Fitting a nanobody to a Chryseobacterium sorting domain protein

A glutamine on a target loop sits against two of the binder's side chains, a tyrosine that hydrogen-bonds to it and a leucine that rests against it. The target is a T9SS type A sorting domain-containing protein from Chryseobacterium, and the binder is a 117-residue nanobody. All structures and binding outcomes here are computational estimates, and none has been measured.

Target sequence: MKSGQKLNIAIKNAKRNLKAEIYDMTGQLLTAARGSVEEINKKVNDRMQNLKTGIYIISIYDEDTSLYQSKIIKE

Starting nanobody: EVQLVESGGGLVQTGGSLRLSCTASGSGFSLYNLGWYRQVPGTQYELVAGIQIDGSANYEDSVKGRFTISRDNAKNTLYLQMNSLKPEDTGMYYCAGRNLLLLRSSWGQGTQVTVSS

Predicted structure:
Amino acid sequence: MKSGQKLNIAIKNAKRNLKAEIYDMTGQLLTAARGSVEEINKKVNDRMQNLKTGIYIISIYDEDTSLYQSKIIKE
Amino acid sequence: EVQLVESGGGLVQTGGSLRLSCTASGSGFSLYNLGWYRQVPGTQYELVAGIQIDGSANYEDSVKGRFTISRDNAKNTLYLQMNSLKPEDTGMYYCAGRNLLLLRSSWGQGTQVTVSS
């Protein structure tokens, strides 16, 4: 993910209270945030700006159900 | 998968100490990378201290030298020793982890730490 680029996380029919989690390559959970898809997009993008160069996993849940998981390369 | 319950929070004066405990029920505690997280504004949670399954620990810069994370797999318990507490350390602290085999996370309900001046 290049400097200035933003993720556009789209989850069809998503509920208002989702949970997003960001992990590093060691599997350590770095941050978590809750909110709507719009709020999650903002919070995840804001946090990604402060991450060091590397590979990260972003996972999004509706309560106990995983809805989305993606590997993101921060350059 | 595990269920996590925190304890040990409370009110303490600046310079004081607290020891947080996180007890797990369920199976597979030893397969989790674990950590203590502090809630920050906007329902965001940030890592304060983490500990991997091999025992390697890492800390947020603001707590290095003051906080010590440890785990006891025989007791299914994670600890955070918090020394030299400052008002800035005030917050809700959560125990959480990710099962490295199943790639699933588990979160506790939180324990409040309040540091008065």
């Amino acid at each position: 993910m290049k400097s200035g680029q933003k993720l556009n996380i789209a989850i069809k029919n998503a509920k208002r209270n989702l949970k997003a989690e960001i992990y590093d390559m060691t599997g350590q959970l770095l941050t978590a945030a809750r909110g709507s898809v719009e709020e999650i997009n903002k919070k995840v993008n804001d946090r990604m700006q402060n991450l060091k160069t590397g590979i990260y996993i972003i996972s999004i849940y509706d309560e106990d159900t995983s809805l989305y998981q993606s590997k993101i390369i921060k350059e | 998968e595990v269920q996590l319950v925190e304890s040990g929070g409370g009110l303490v004066q600046t310079g004081g100490s607290l020891r947080l405990s996180c007890t797990a029920s369920g199976s597979g505690f030893s397969l989790y990378n674990l950590g203590w997280y502090r809630q920050v504004p906007g329902t965001q949670y940030e890592l304060v201290a983490g500990i991997q399954i091999d025992g390697s620990a890492n800390y947020e810069d603001s707590v290095k030298g003051r906080f010590t994370i440890s785990r006891d797999n025989a007791k299914n318990t994670l600890y955070l020793q918090m020394n030299s507490l400052k008002p800035e350390d005030t917050g809700m602290y959560y125990c959480a982890g990710r099962n490295l085999l199943l790639l699933r996370s588990s979160w506790g309900q939180g324990t409040q730490v309040t540091v008065s001046s």

Numbering runs sequentially along each chain, not by an antibody scheme. The glutamine is target Gln28, and its partners are Tyr37 and Leu47 of the binder's framework. Framework residues also follow the target strand from Leu30 to Arg34, and the binder's variable loops, the CDRs, add contacts nearby. Every edit is to the binder, and each trial is built on and compared with the working design, the best so far.

Trial 1. Binder Leu34 and Gly35, in CDR1, both graze target Gln28. What happens with L34T and G35T?

Result: The variant ranks far lower and has no reliable pose. Threonine may crowd the space glycine leaves open, or losing leucine may disturb the nanobody's core.

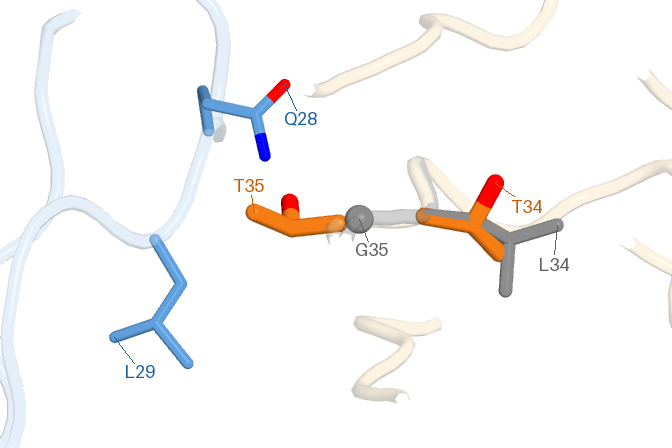
L34T and G35T overlaid on the earlier pose near target Gln28 and Leu29, with old side chains gray, new ones orange and target residues blue. The close-ups each come from a single predicted structure, whose polar contacts are dashed; the text counts only contacts that most of the models share.

Trial 2. Binder Asn99, in CDR3, has no lasting contact with the target. Does N99H matter?

Result: The modelled interaction gets stronger, and N99H is kept. His99 has no lasting contact either, but the backbone of binder Leu34 gains a hydrogen bond to target Gln28. The effect may be indirect, through the way the loops settle.

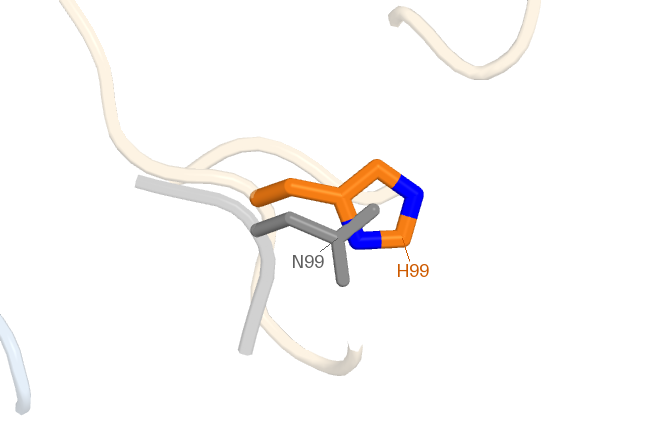
N99H, with no target residue close enough to be drawn.

Trial 3. Binder Asn33 hydrogen-bonds to the backbone of target Thr26, and Gly50, in CDR2, brushes target Gln28. How do N33D and G50E fare?

Result: The modelled interaction gets much weaker, with no dependable placement. Aspartate cannot donate a side-chain hydrogen bond as asparagine can, and glutamate adds bulk and charge. Either could be responsible.

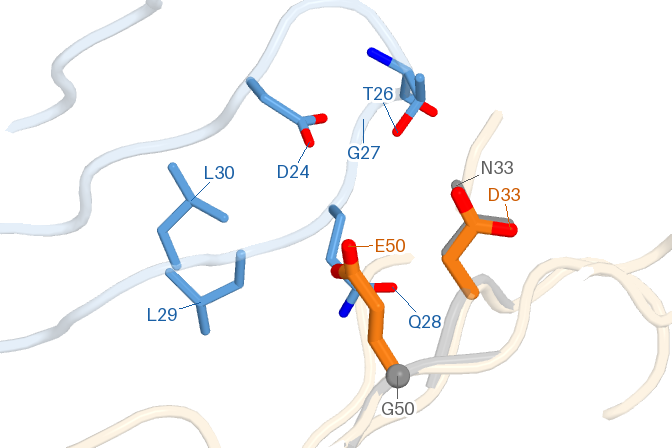
N33D and G50E overlaid on the earlier pose near target Thr26, Gly27 and Gln28.

Trial 4. Binder Gln52, in CDR2, lightly touches target Thr26. What does Q52L do alone?

Result: It ranks lower, and its pose is uncertain. Leucine gives up glutamine's capacity to hydrogen-bond, but so faint an original contact does not explain the loss.

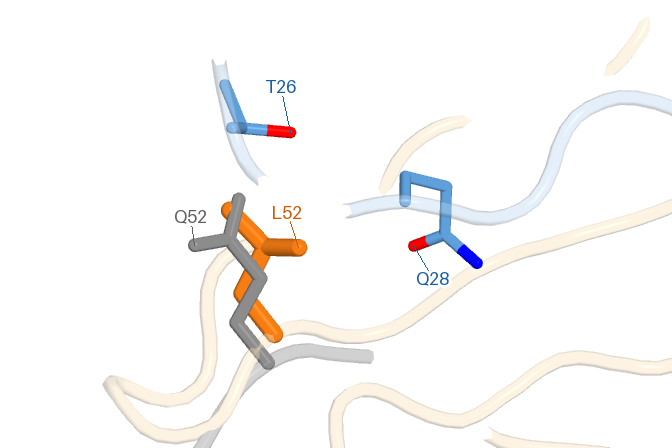
Q52L beside target Thr26 and Gln28.

Trial 5. Target Gln28 hydrogen-bonds with the backbone of binder Leu34 and just reaches binder Gly50. What follows from L34Q and G50S?

Result: This pair ranks far lower and cannot be placed reliably. Glutamine has the same backbone groups, but a polar side chain at this usually inward-facing position might shift them. Serine might also be too large at 50.

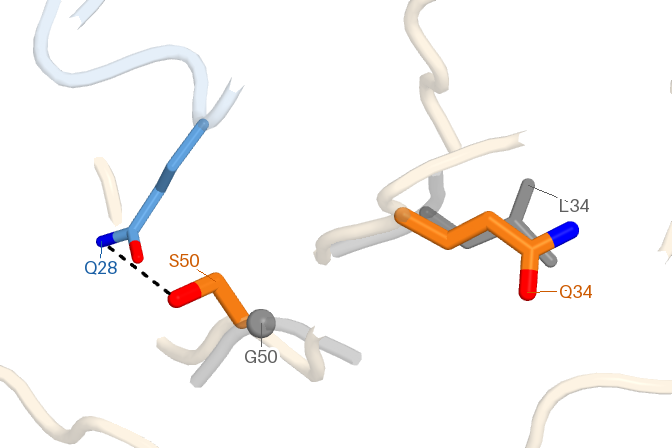
L34Q and G50S with target Gln28.

Trial 6. Binder Gln52 grazes target Thr26, while Arg104, in CDR3, forms a salt bridge with target Asp64. How does Q52L fare with R104K?

Result: The modelled interaction becomes much weaker, leaving no trustworthy pose. The drop exceeds that of Q52L alone, suggesting that lysine's charge does not replace arginine's reach and broad hydrogen-bonding tip.

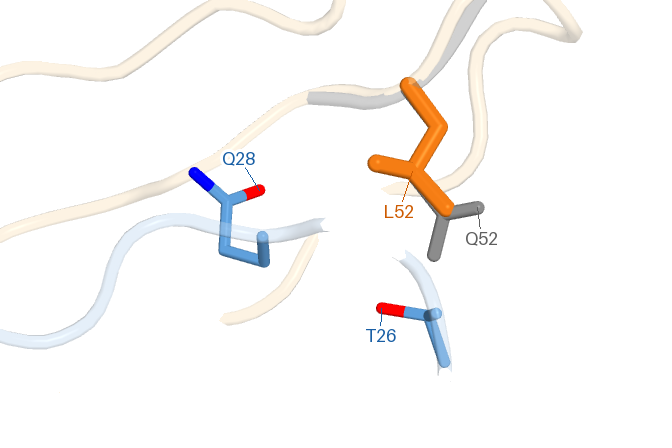
Q52L overlaid on the earlier pose near target Thr26 and Gln28.

Trial 7. Binder Asn33 bonds to the backbone of target Thr26, and Arg98, in CDR3, lies against target Tyr23. What comes of N33T and R98F?

Result: The design ranks far lower, with its placement unresolved. Threonine may not reach the target backbone, or a rigid ring may fit Tyr23 less well than flexible arginine.

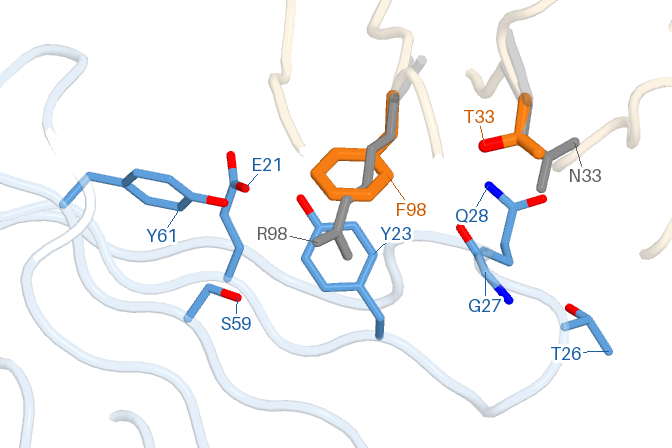
N33T and R98F overlaid on the earlier pose near target Tyr23, Thr26 and Tyr61.

Trial 8. Gly50 and Asn58, both in the binder's CDR2, make glancing contact with target Gln28. What is the effect of G50E and N58Y?

Result: A much weaker modelled interaction follows, without a reliable pose. Both side chains grow, so crowding around Gln28 is plausible.

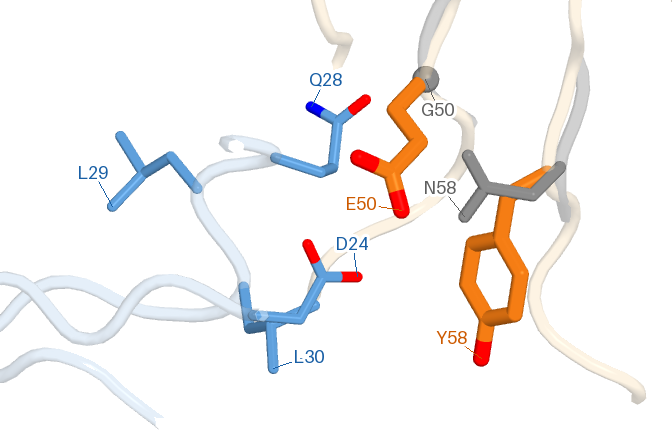
G50E and N58Y overlaid on the earlier pose near target Asp24, Gln28 and Leu30.

Trial 9. Binder Gly35 only just meets target Gln28. How does G35F rank?

Result: It ranks far lower, and no convincing pose emerges. This single edit suggests that position 35 has little room for a side chain, which would also fit the threonine variant in trial 1.

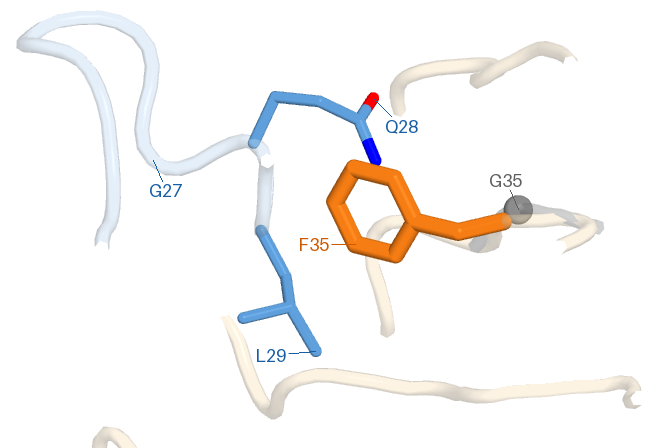
G35F overlaid on the earlier pose near target Gly27, Gln28 and Leu29.

Trial 10. In CDR3, binder Leu102 has no consistent target contact, and Leu103 brushes target Tyr61. What do L102I and L103Q bring?

Result: The modelled interaction gets stronger, and both edits join N99H in the working design. Ile102 still has no consistent partner, and Gln103 still only brushes Tyr61, so these contacts do not explain the gain.

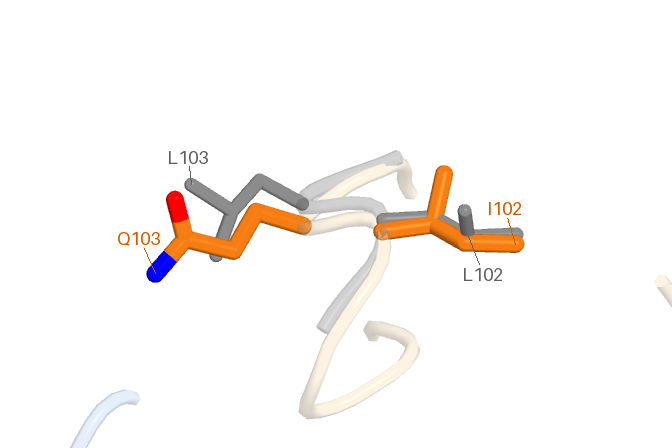
L102I and L103Q, with no target residue near enough to be drawn.

Trial 11. Binder Gln52 now hydrogen-bonds to target Thr26, while Ala57, also in CDR2, has no lasting target contact. Where do Q52L and A57T leave the design?

Result: It ranks lower. Leu52 rests against target Gln28, and binder Arg98 gains a hydrogen bond to target Tyr23. However, the bond to Thr26 is gone, and binder Thr43 loses its bonds to target Lys43 and the backbone of target Arg34. Those losses may outweigh the gains, so an edit needs judging across the whole interface.

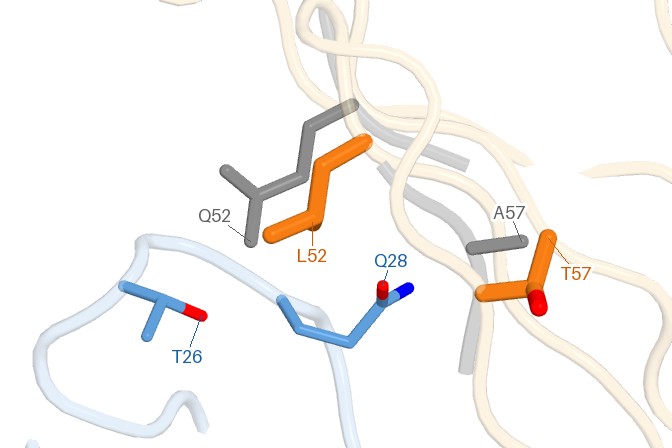
Q52L and A57T with target Thr26 and Gln28.

Trial 12. Binder Gly50 grazes target Gln28, and Ser105, in CDR3, hydrogen-bonds to target Glu21. What happens with G50R and S105T?

Result: The modelled interaction is much weaker, and the pose is uncertain. Threonine keeps a hydroxyl, making bulky arginine the likelier cause, although threonine's extra methyl could also interfere.

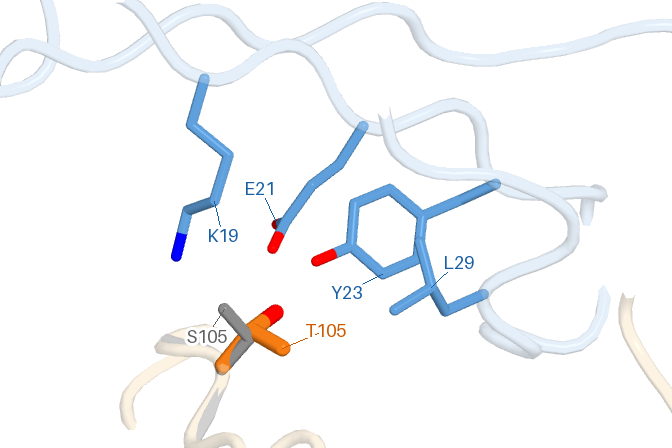
S105T overlaid on the earlier pose near target Lys19, Glu21 and Tyr23.

Trial 13. Binder Asn33 now only skims target Thr26 and Gly27, while binder Ser105 bonds to target Glu21. How do N33D and S105I compare?

Result: They rank far lower, with no dependable placement. Isoleucine removes the hydroxyl that pairs with Glu21, and aspartate brings negative charge near the target's backbone. Both may contribute.

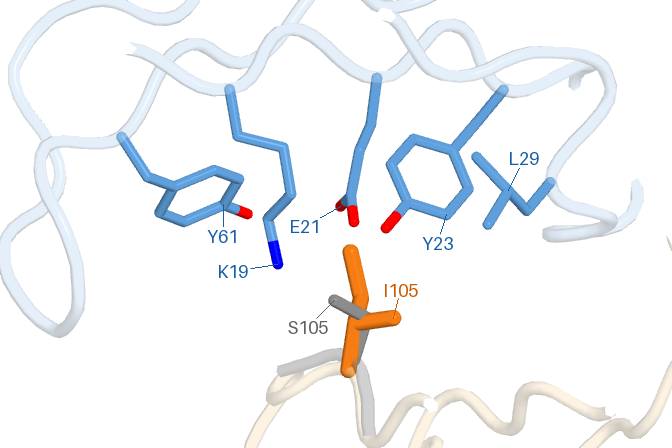
S105I overlaid on the earlier pose near target Lys19, Glu21 and Tyr61.

Trial 14. Binder Arg98 leans on target Tyr23, and binder Arg104 now hydrogen-bonds to the backbone of target Asp64. What do R98T and R104D do?

Result: The modelled interaction gets much weaker and yields no reliable pose. Threonine may be too short to cover the tyrosine ring, and aspartate may repel Asp64.

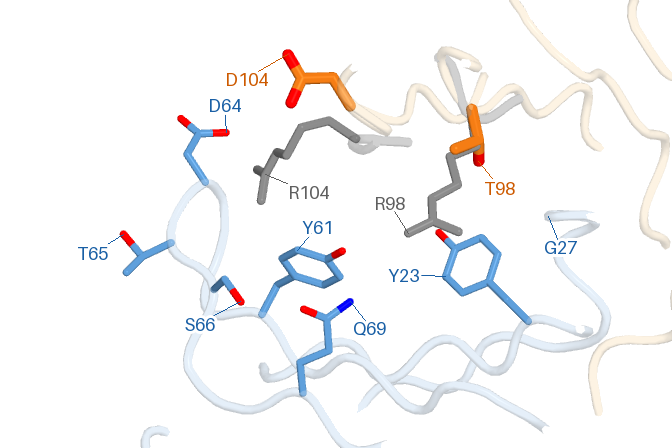
R98T and R104D overlaid on the earlier pose near target Tyr23, Tyr61 and Asp64.

Trial 15. Binder Asn33 skims target Thr26 and Gly27, and binder Asn58 brushes target Gln28. What comes of N33L and N58W?

Result: The variant ranks far lower and cannot be positioned with confidence. Larger, more hydrophobic side chains may suit this polar loop less well than two small amides.

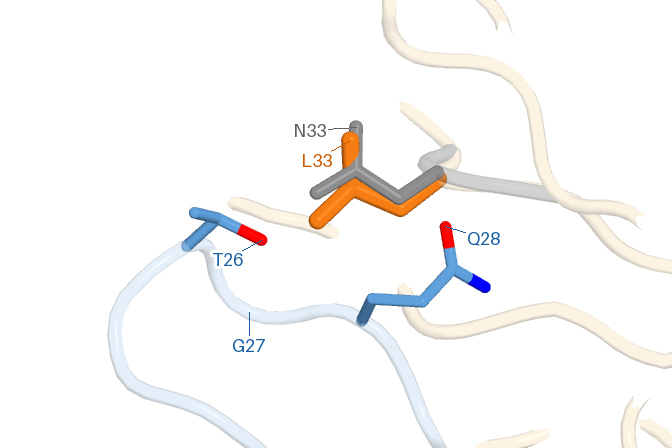
N33L overlaid on the earlier pose near target Thr26, Gly27 and Gln28.

Trial 16. Binder Gln52 bonds to target Thr26, and binder Arg104 to the backbone of target Asp64. How do Q52L and R104K fare now that Ile102 and Gln103 are present?

Result: Again the modelled interaction is much weaker, with no trustworthy pose. The edits next to position 104 do not rescue this pair.

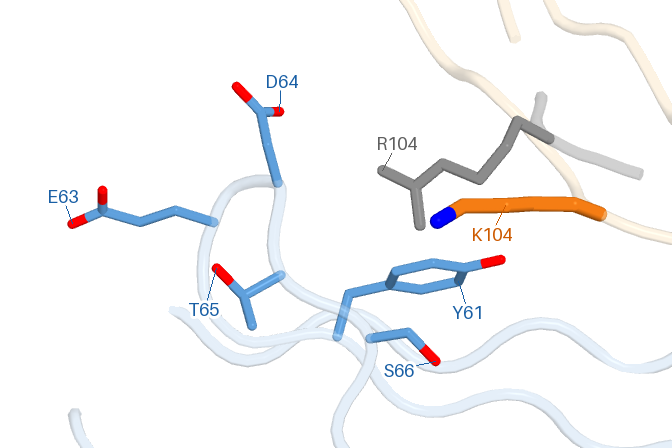
R104K with target Tyr61, Glu63 and Asp64.

Trial 17. With binder Asn33 grazing target Thr26 and Gly27, and binder Ser105 bonded to target Glu21, what is the effect of N33T and S105R?

Result: The design ranks far lower, its placement unresolved. Arginine could in principle pair with Glu21, but may be too long where serine already reaches. N33T could also be responsible.

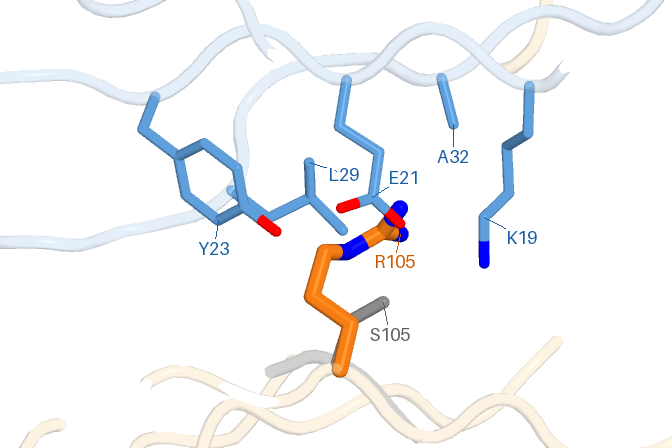
S105R overlaid on the earlier pose near target Lys19, Glu21 and Leu29.

Trial 18. Binder Gln52 hydrogen-bonds to target Thr26, and Asp54, also in CDR2, has no consistent target contact. What happens with Q52L and D54S?

Result: The modelled interaction gets much stronger, and both edits are kept. Leu52 nestles against target Thr26 and Gln28, and binder Asn33 gains a hydrogen bond to the backbone of target Gly27. Ser54 has no consistent partner. Since every earlier Q52L variant ranks lower, D54S may let the loop settle so that leucine fits. It is not tested alone, however, and might supply the gain itself.

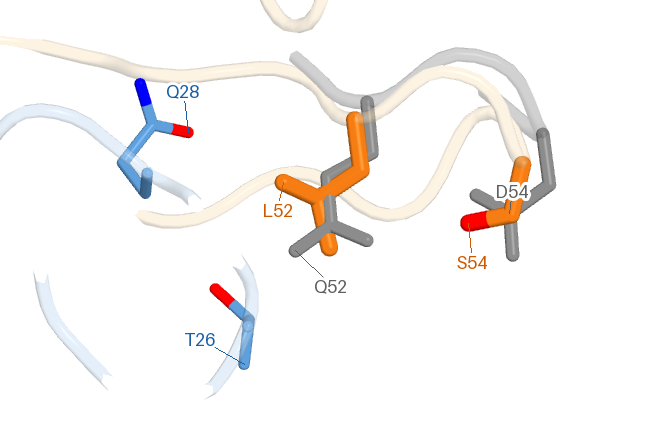
Q52L and D54S with target Thr26 and Gln28.

Trial 19. Binder Arg98 rests on target Tyr23, while binder Arg104 now only grazes target Asp64. How do R98N and R104Q rank?

Result: They rank far lower, without a convincing pose. Lost packing on Tyr23 may matter, as may the removal of two positive charges near acidic target residues.

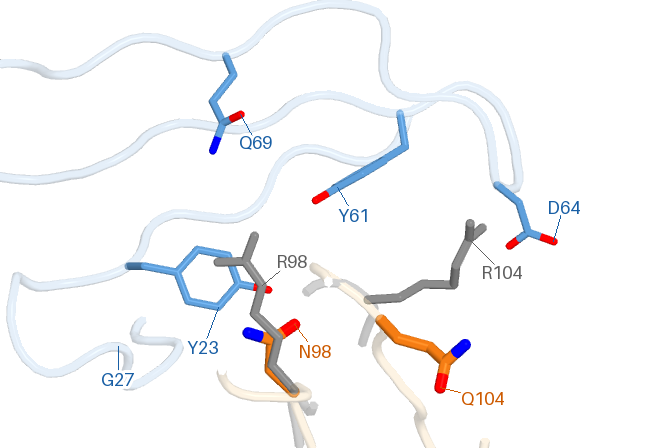
R98N and R104Q overlaid on the earlier pose near target Tyr23, Tyr61 and Asp64.

The best design overall comes from trial 18 and carries Q52L, D54S, N99H, L102I and L103Q. It ranks far higher than the start, and its interface is predicted with moderate confidence.

Final nanobody: EVQLVESGGGLVQTGGSLRLSCTASGSGFSLYNLGWYRQVPGTQYELVAGILISGSANYEDSVKGRFTISRDNAKNTLYLQMNSLKPEDTGMYYCAGRHLLIQRSSWGQGTQVTVSS

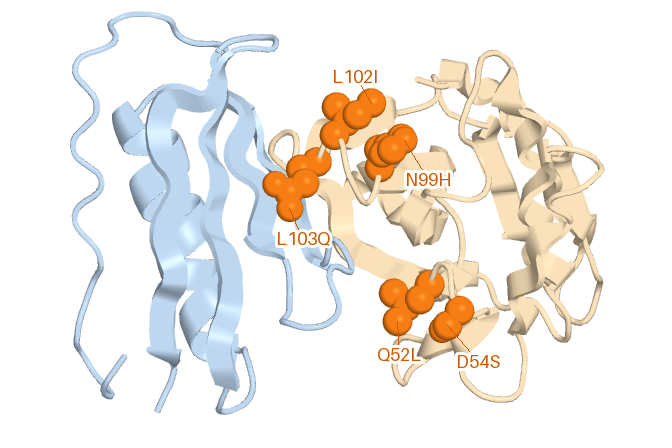
The whole final complex, with the target pale blue, the binder pale orange and side chains that differ from the start as orange spheres.

What does this target want from a binder? The predictions favor a framework laid along the target's strand, with binder Thr43, Tyr45 and Leu47 pairing backbone to backbone with target Arg34, Ala32 and Leu30. Acidic binder Glu46 forms a salt bridge with target Arg47. Aromatic binder Tyr37 and Trp107 cover target Leu29 and hydrogen-bond to target Gln28 and Glu21, respectively. These positions are never edited, so their importance is inferred from the structure alone.

Around target Gln28, the predictions favor a binder with glycine at 35 and 50, leucine at 34, and small hydrogen-bonding amides at 33 and 58. Leucine at 52 is favored only in the variant that also has serine at 54. In CDR3 they favor a long arginine at 98 against target Tyr23, another at 104 near target Asp64, and a small hydroxyl at 105 for target Lys19 and Glu21. Binder His99 and the Ile102 and Gln103 pair are favored despite little direct contact.

The predictions argue against adding bulk beside target Gln28, adding acidic side chains at binder positions 33, 50 or 104, and replacing the two CDR3 arginines. Apart from G35F, those warnings rest on paired edits, so they apply more firmly to the combinations than to any one residue.